# Side-chain replacements in a minibinder against tRNA 2-thiouridine synthesizing protein C

The target is tRNA 2-thiouridine synthesizing protein C from Marinagarivorans, and the sequence used may represent one domain of it. The site is a mostly helical surface on which alanine, leucine and phenylalanine residues lie alongside charged and polar side chains.

Target sequence: MQPCDLLFIFRHSPYGSSLGREGLEAALAAGAFEQNMAILFLDDGVFQLISNQAAEAIQRKSHQKMSAALPLFGIDTLYAASDSLKARNLDADATTLDVQLLSTDEIRTLMNSAKTVLSF

Starting minibinder, 91 residues: SGEILRRMEEKIDQIIDSLKSLGPGPERSEVIRITMEIMEERDSKYAEHFKGFDSLSPEEQIAVFREGLRMYFLDILAEREGLTPEELLRQ

Co-folded model of the target and the binder:
Amino acid sequence: MQPCDLLFIFRHSPYGSSLGREGLEAALAAGAFEQNMAILFLDDGVFQLISNQAAEAIQRKSHQKMSAALPLFGIDTLYAASDSLKARNLDADATTLDVQLLSTDEIRTLMNSAKTVLSF
Amino acid sequence: SGEILRRMEEKIDQIIDSLKSLGPGPERSEVIRITMEIMEERDSKYAEHFKGFDSLSPEEQIAVFREGLRMYFLDILAEREGLTPEELLRQ
């Protein structure tokens, strides 16, 4: 786990609100200008890592497509809360992005060490 | 102000270099297509910019995509600064 200057925390499901999309757009834009940033998927935000084809017609452009652009924009430091996945019965091996799983103690360390934290 | 624009250009070059390293193929084409769709959702000028994209050679596609990325990042940065892209470039 690396220290970072800017940490985005995604706490919300990609469905039912625009917060997931707003956060992702903000992270993509920041990636153009920040070299030392990371994204942490926490709580319901871990649903952003799981493909859900049932809602694709409504949000495919706003979320799944934008998430695939993360590596293109140089955003390759991606974390997911292990306990958040377990609590939701989600398989870490089924995630759509290459994420490093973090324990609760590692997450605390990451949040405390980041210069700026933005939550969505 | 000149430094943030220089950083932007360096990031664009890094993105383009990553695409070139990936090489021609379905993976690169999919990333480009998705990114173009994101740009077009923001502003119809990008649909005009990418008109005829599929008919271009791979090298021309990279060049046109690079310019599209530059337009896109300038729009985003200008919006954050409360400027037009032209005003930002003159800073």

All structures and binding outcomes described here are computational predictions, and none has been measured experimentally. Each variant is made from the current lead, the best design up to that point, and compared with it. The first lead is the starting design, which cannot be placed reliably on the target.

## E37K

Variant E37K behaves in the predictions as a compromised binder. The replacement reverses a charge on binder helix 2. Neither design docks with confidence, so contacts cannot explain the decline, and the starting design remains the lead.

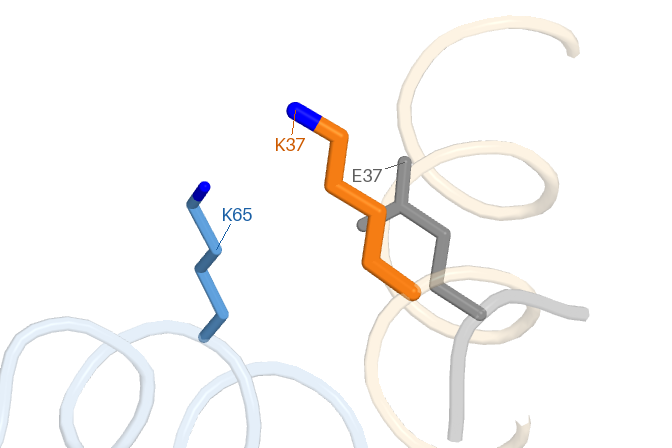
E37K is shown with target Lys65, with the old side chain in gray, the new one in orange and the target residue in blue. Here and below, any dashes link polar atoms that lie close in one sampled model; a bond that most other predictions lack is treated as absent in the text.

## M8Y + K11T + M71R

The predicted effect of M8Y + K11T + M71R is to weaken binding. Binder helix 1 gains an aromatic ring and loses a positive charge, while helix 4 gains an arginine. The binding mode is still unresolved, and no single replacement can be blamed. None is retained.

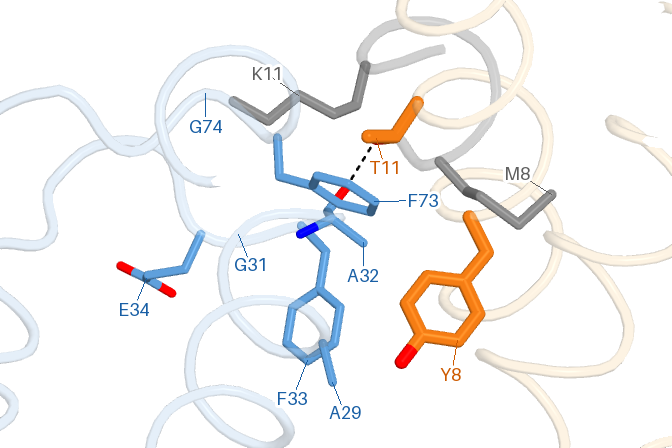
M8Y and K11T are shown with target residues including Ala32, Phe33, Glu34 and Phe73.

## M8S

Should M8S be adopted, the target is expected to be held about as tightly as before. A small polar serine replaces a long nonpolar methionine on binder helix 1, again without a dependable interface to interpret. The lead keeps Met8.

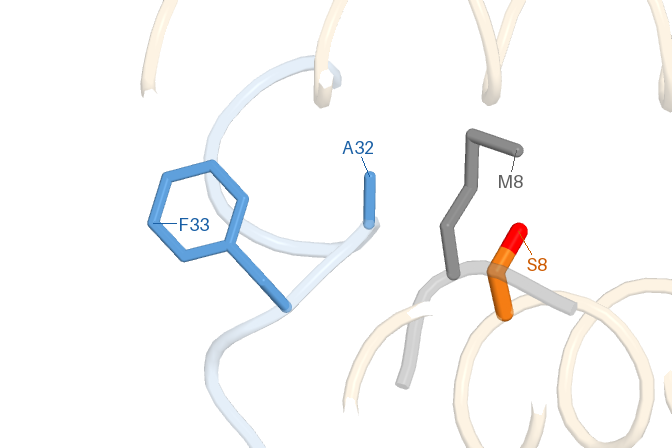
M8S is shown with target Ala32 and Phe33.

## I34F

Computationally, the binder carrying I34F binds far more favorably than the current lead. The Ile34 design has no defined placement, whereas Phe34, on binder helix 2, lies against target Lys61, Gln64, Lys65 and Ala68. The ring probably reaches the methylene groups of the long polar side chains, and the alanine methyl, more readily than β-branched isoleucine can. I34F is carried forward.

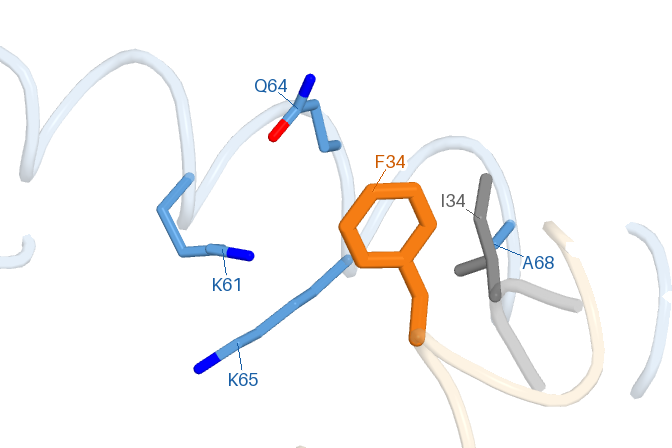
I34F is shown with target Lys61, Gln64, Lys65 and Ala68.

## R7H

As modelled, the R7H variant looks like a worse binder than the current lead. Arg7, on binder helix 1, rests against target Phe33, but histidine makes no persistent contact, perhaps because it is too short to reach the ring. Binder Phe34 also loses its contact with target Lys65. The lead keeps Arg7.

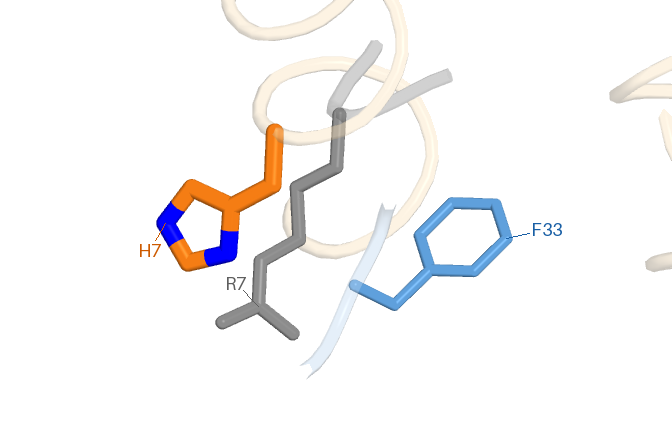
R7H is shown with target Phe33.

## T35V

With T35V, predicted affinity for the target improves. Thr35, on binder helix 2, touches target Phe73, and valine keeps that contact while adding target Ala69. Nearby, binder Val31 moves from target Leu72 to Ala68. Exchanging a hydroxyl for a methyl preserves the side chain's shape and plausibly avoids burying a polar group against a nonpolar surface. T35V joins the lead.

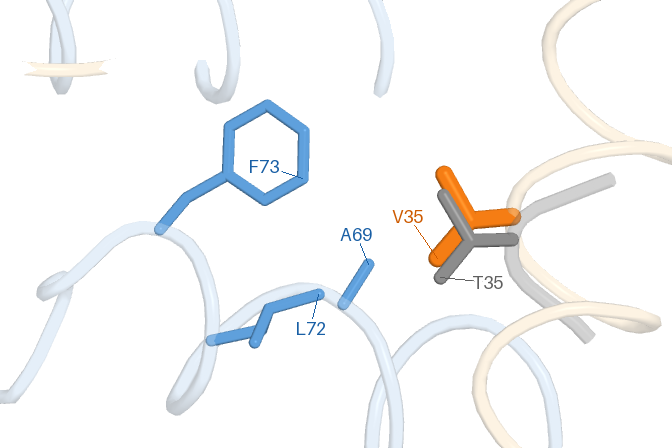
T35V is shown with target Ala69, Leu72 and Phe73.

## R42I

Variant R42I behaves as a poorer binder in the predictions. Arg42, on binder helix 2, forms a salt bridge with target Glu25. Isoleucine still touches the glutamate but cannot pair with its charge. The bridge from binder Glu37 to target Lys61 also disappears, while nonpolar contacts are both gained and lost. The missing charge pairs are a likely cause of the decline, and the lead keeps Arg42.

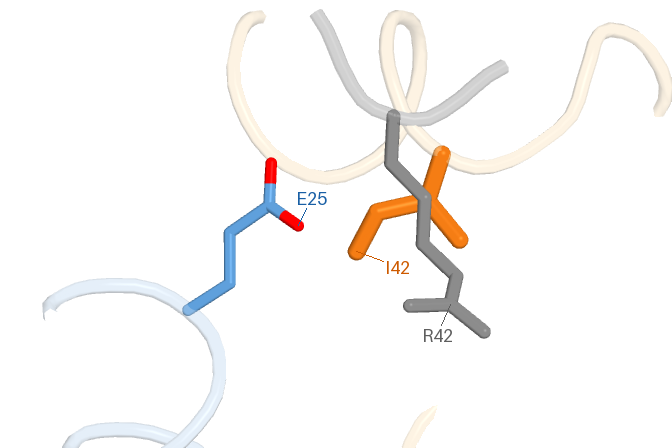
R42I is shown with target Glu25.

## I38V + F73V + L77Y

What I38V + F73V + L77Y does to predicted binding is weaken it greatly. On binder helix 2, Ile38 contacts target Leu24, Leu28 and Lys65, whereas valine meets Glu25 instead. On helix 4, binder Phe73 lies against target Ala32 and Phe73, but valine only grazes Ala32 and Phe33. Binder Tyr77 keeps the leucine's contact with target Phe33.

The binder shifts, and its Ile15 and Leu19 leave target Leu72. Shrinking two nonpolar side chains may leave the interface underfilled, although the replacements' effects cannot be separated. The lead is unchanged.

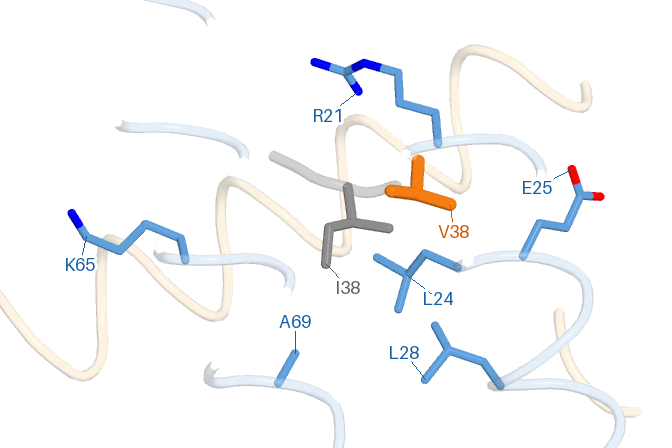
I38V is shown with target Arg21, Leu24, Glu25, Leu28, Lys65 and Ala69.

## S18R

Should S18R be adopted, the target is predicted to be held more tightly. Ser18, on binder helix 1, only brushes target Leu72. Arginine lies against that residue and hydrogen-bonds to its backbone, while binder Lys11 gains a hydrogen bond to the backbone of target Gly31. Arginine seems suited here because it combines a long aliphatic stem with a tip that donates hydrogen bonds. S18R is carried forward.

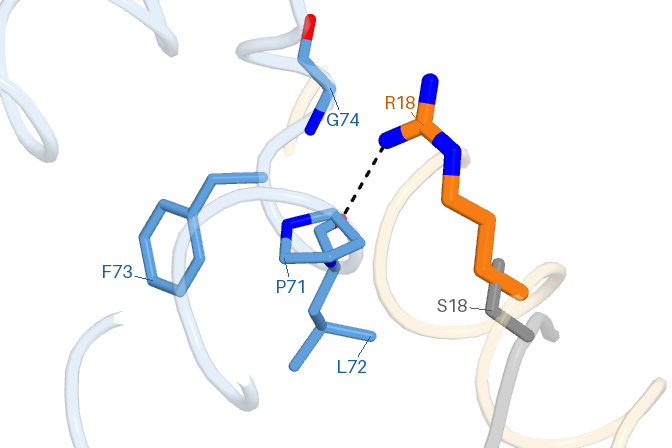
S18R is shown with target Pro71, Leu72, Phe73 and Gly74.

## F34R

Computationally, the binder carrying F34R binds far less favorably than the current lead. Binder Phe34 covers target Lys61, Gln64, Lys65 and Ala68, but with arginine the binder can no longer be placed reliably. Repulsion from the two lysines is a reasonable inference, though no dependable structure is available to support it. The replacement is discarded.

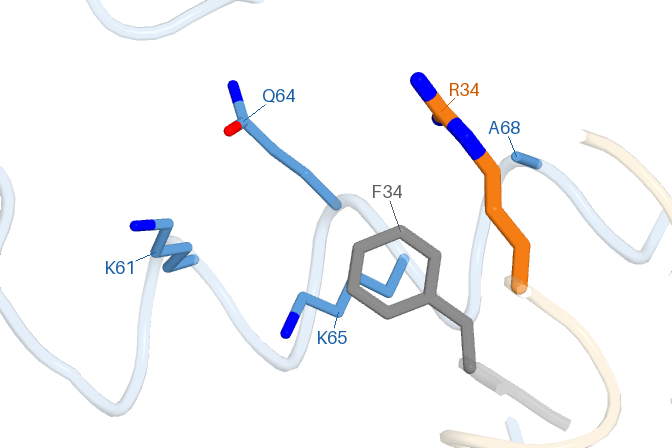
F34R is shown with target Lys61, Gln64, Lys65 and Ala68.

## R18Y + E41K + F73Y

The R18Y + E41K + F73Y variant looks, as modelled, like a much worse binder than the current lead. Binder Tyr18 still touches target Leu72 but lacks arginine's backbone hydrogen bond. On helix 2, binder Glu41 pairs with target Lys65, whereas lysine pairs with target Glu25 and sits near the like charge of Arg21. Binder Tyr73 keeps the phenylalanine's contacts, adds target Ala29 and Phe33, and hydrogen-bonds to the backbone of Leu28.

The binder shifts, its Lys11 loses hydrogen bonds to the target backbone, and its Leu19 leaves target Leu72. The new contacts apparently fail to offset these losses, but no one replacement can be singled out. None is kept.

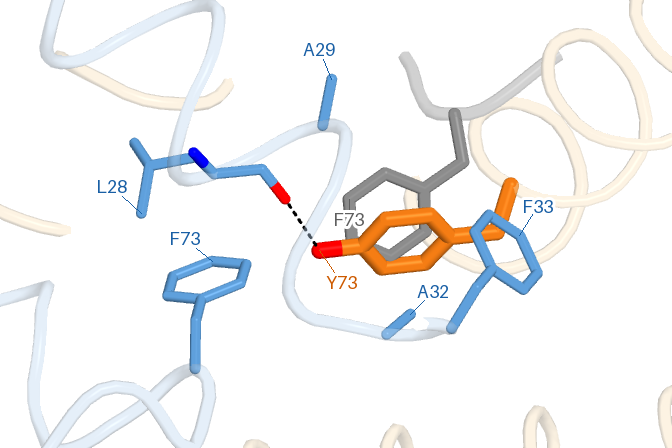
Binder F73Y is shown with target Leu28, Ala29, Ala32, Phe33 and Phe73.

## I38L

With I38L, predicted affinity for the target worsens. Binder Ile38 spans target Leu24, Leu28 and Lys65, while leucine retains only Leu24. Binder Phe34 also loses target Lys61 and Lys65. Because leucine and isoleucine are isomers, the fit appears to depend on where the side chain branches. The lead keeps Ile38.

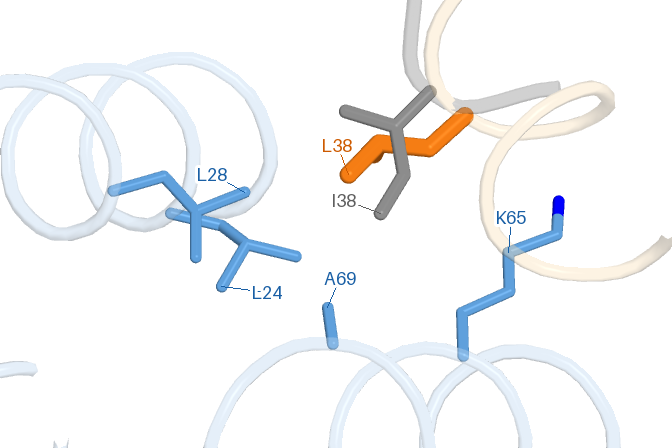
I38L is shown with target Leu24, Leu28, Lys65 and Ala69.

## F34D

Variant F34D behaves in the predictions as a severely compromised binder. Binder Asp34 forms a salt bridge with target Lys65 but gives up the ring's contacts with Lys61, Gln64 and Ala68. Some contacts appear elsewhere, yet binder Met8, Val31 and Val35 lose target Phe33, Ala68 and Ala69, respectively. A short carboxylate probably covers too little of this patch and is costly to desolvate, even beside a lysine. The lead is unchanged.

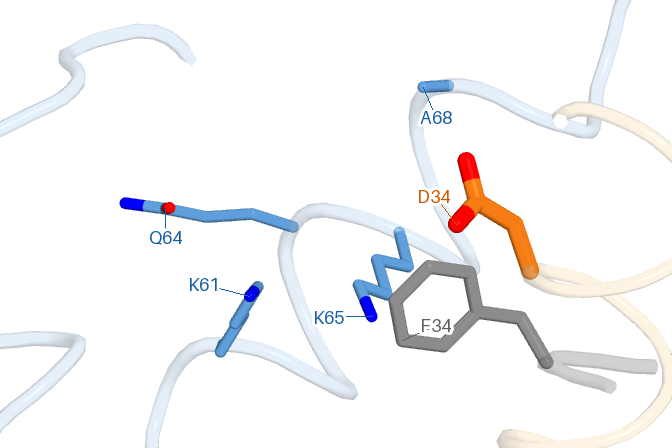
F34D is shown with target Lys61, Gln64, Lys65 and Ala68.

## V31K

The effect of V31K is to leave predicted binding about as it is. Both valine and lysine at this helix 2 position touch target Ala68, suggesting that lysine's stem can substitute for a small nonpolar group. Elsewhere, binder Phe73 gains target Ala29, binder Met8 loses target Phe33, and binder Arg33 approaches the like charge of target Lys61. The lead keeps Val31.

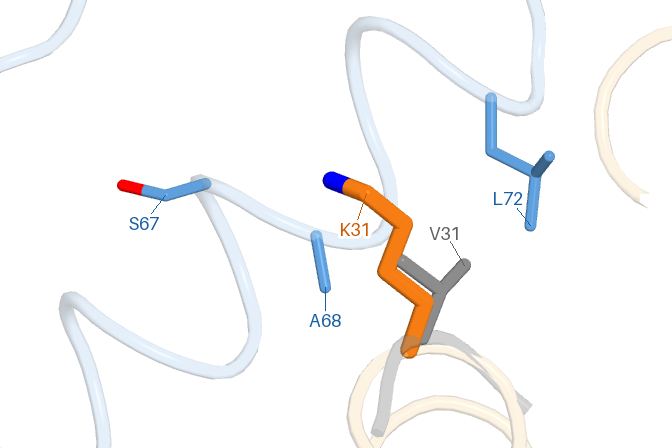
V31K is shown with target Ser67, Ala68 and Leu72.

## F34Q + I62L + F73L

Should F34Q + I62L + F73L be adopted, the target is expected to be held more tightly. Binder Gln34 retains target Gln64, Lys65 and Ala68 but not Lys61. On binder helix 4, position 62 has no persistent target contact before or after, and Leu73 keeps target Ala32 while losing target Phe73. Binder Arg80 gains target Phe33, and binder Lys11 loses its hydrogen bond to target Gly31.

These contacts do not readily explain the gain, which cannot be assigned to any one replacement. All three are carried forward.

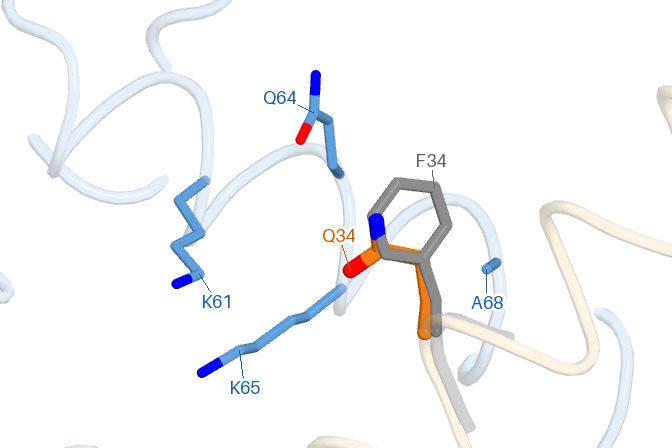
F34Q is shown with target Lys61, Gln64, Lys65 and Ala68.

## L19Q

Computationally, the binder carrying L19Q binds much less favorably than the current lead. Like Leu19 on binder helix 1, glutamine touches target Leu72, which binder Val35 now also meets. However, binder Ile15, Arg18 and Glu41 lose their packing against target Phe73, Leu72 and Arg21, respectively. A polar amide beside the target leucine plausibly unsettles the surrounding nonpolar cluster. The lead keeps Leu19.

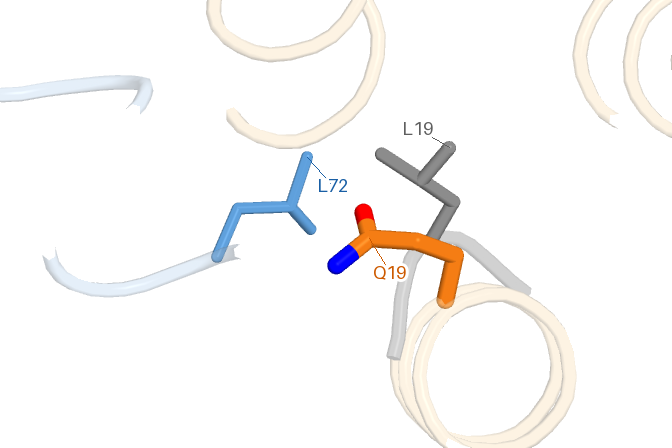
L19Q is shown with target Leu72.

## S18R + I34Q + T35V + I62L + F73L

The best design overall is the F34Q + I62L + F73L variant, which also inherits T35V and S18R. It is predicted to bind far better than the starting design, and its interface is modelled with confidence.

Final sequence: SGEILRRMEEKIDQIIDRLKSLGPGPERSEVIRQVMEIMEERDSKYAEHFKGFDSLSPEEQLAVFREGLRMYLLDILAEREGLTPEELLRQ

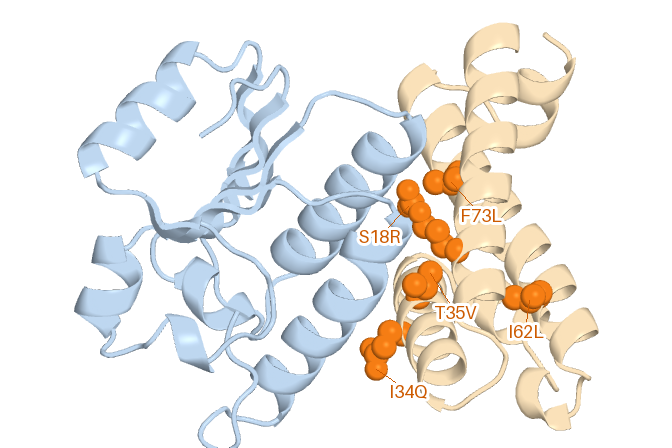
The final complex is shown with the target in pale blue, the binder in pale orange and the side chains that differ from the start as orange spheres.

## What the predictions favor

The predictions favor nonpolar side chains against target Ala69, Leu72 and Phe73, supplied by binder Ile15, Leu19 and Val35. Similarly sized polar residues fare worse at positions 19 and 35. Against target Leu24 and Leu28, binder position 38 favors isoleucine over leucine. Binder helix 4 extends the nonpolar surface, with Leu73 on target Ala32 and Leu77 on target Phe33, although these positions are not tested singly.

Arginine is favored at binder positions 7, 18 and 42. In the final design these residues respectively pair with target Glu34, hydrogen-bond to the backbone of target Leu72, and pair with target Glu25. Binder Glu41 adds a salt bridge to target Lys65, while position 31 accepts valine or lysine.

Binder position 34 appears to need an uncharged side chain long enough to lie across target Gln64, Lys65 and Ala68. Phenylalanine is supported as a single replacement, and glutamine only in combination. The predictions argue against either charge at that position, against shortening the interface arginines, and against combined replacements that gain local contacts while drawing binder helix 1 away from target Leu72.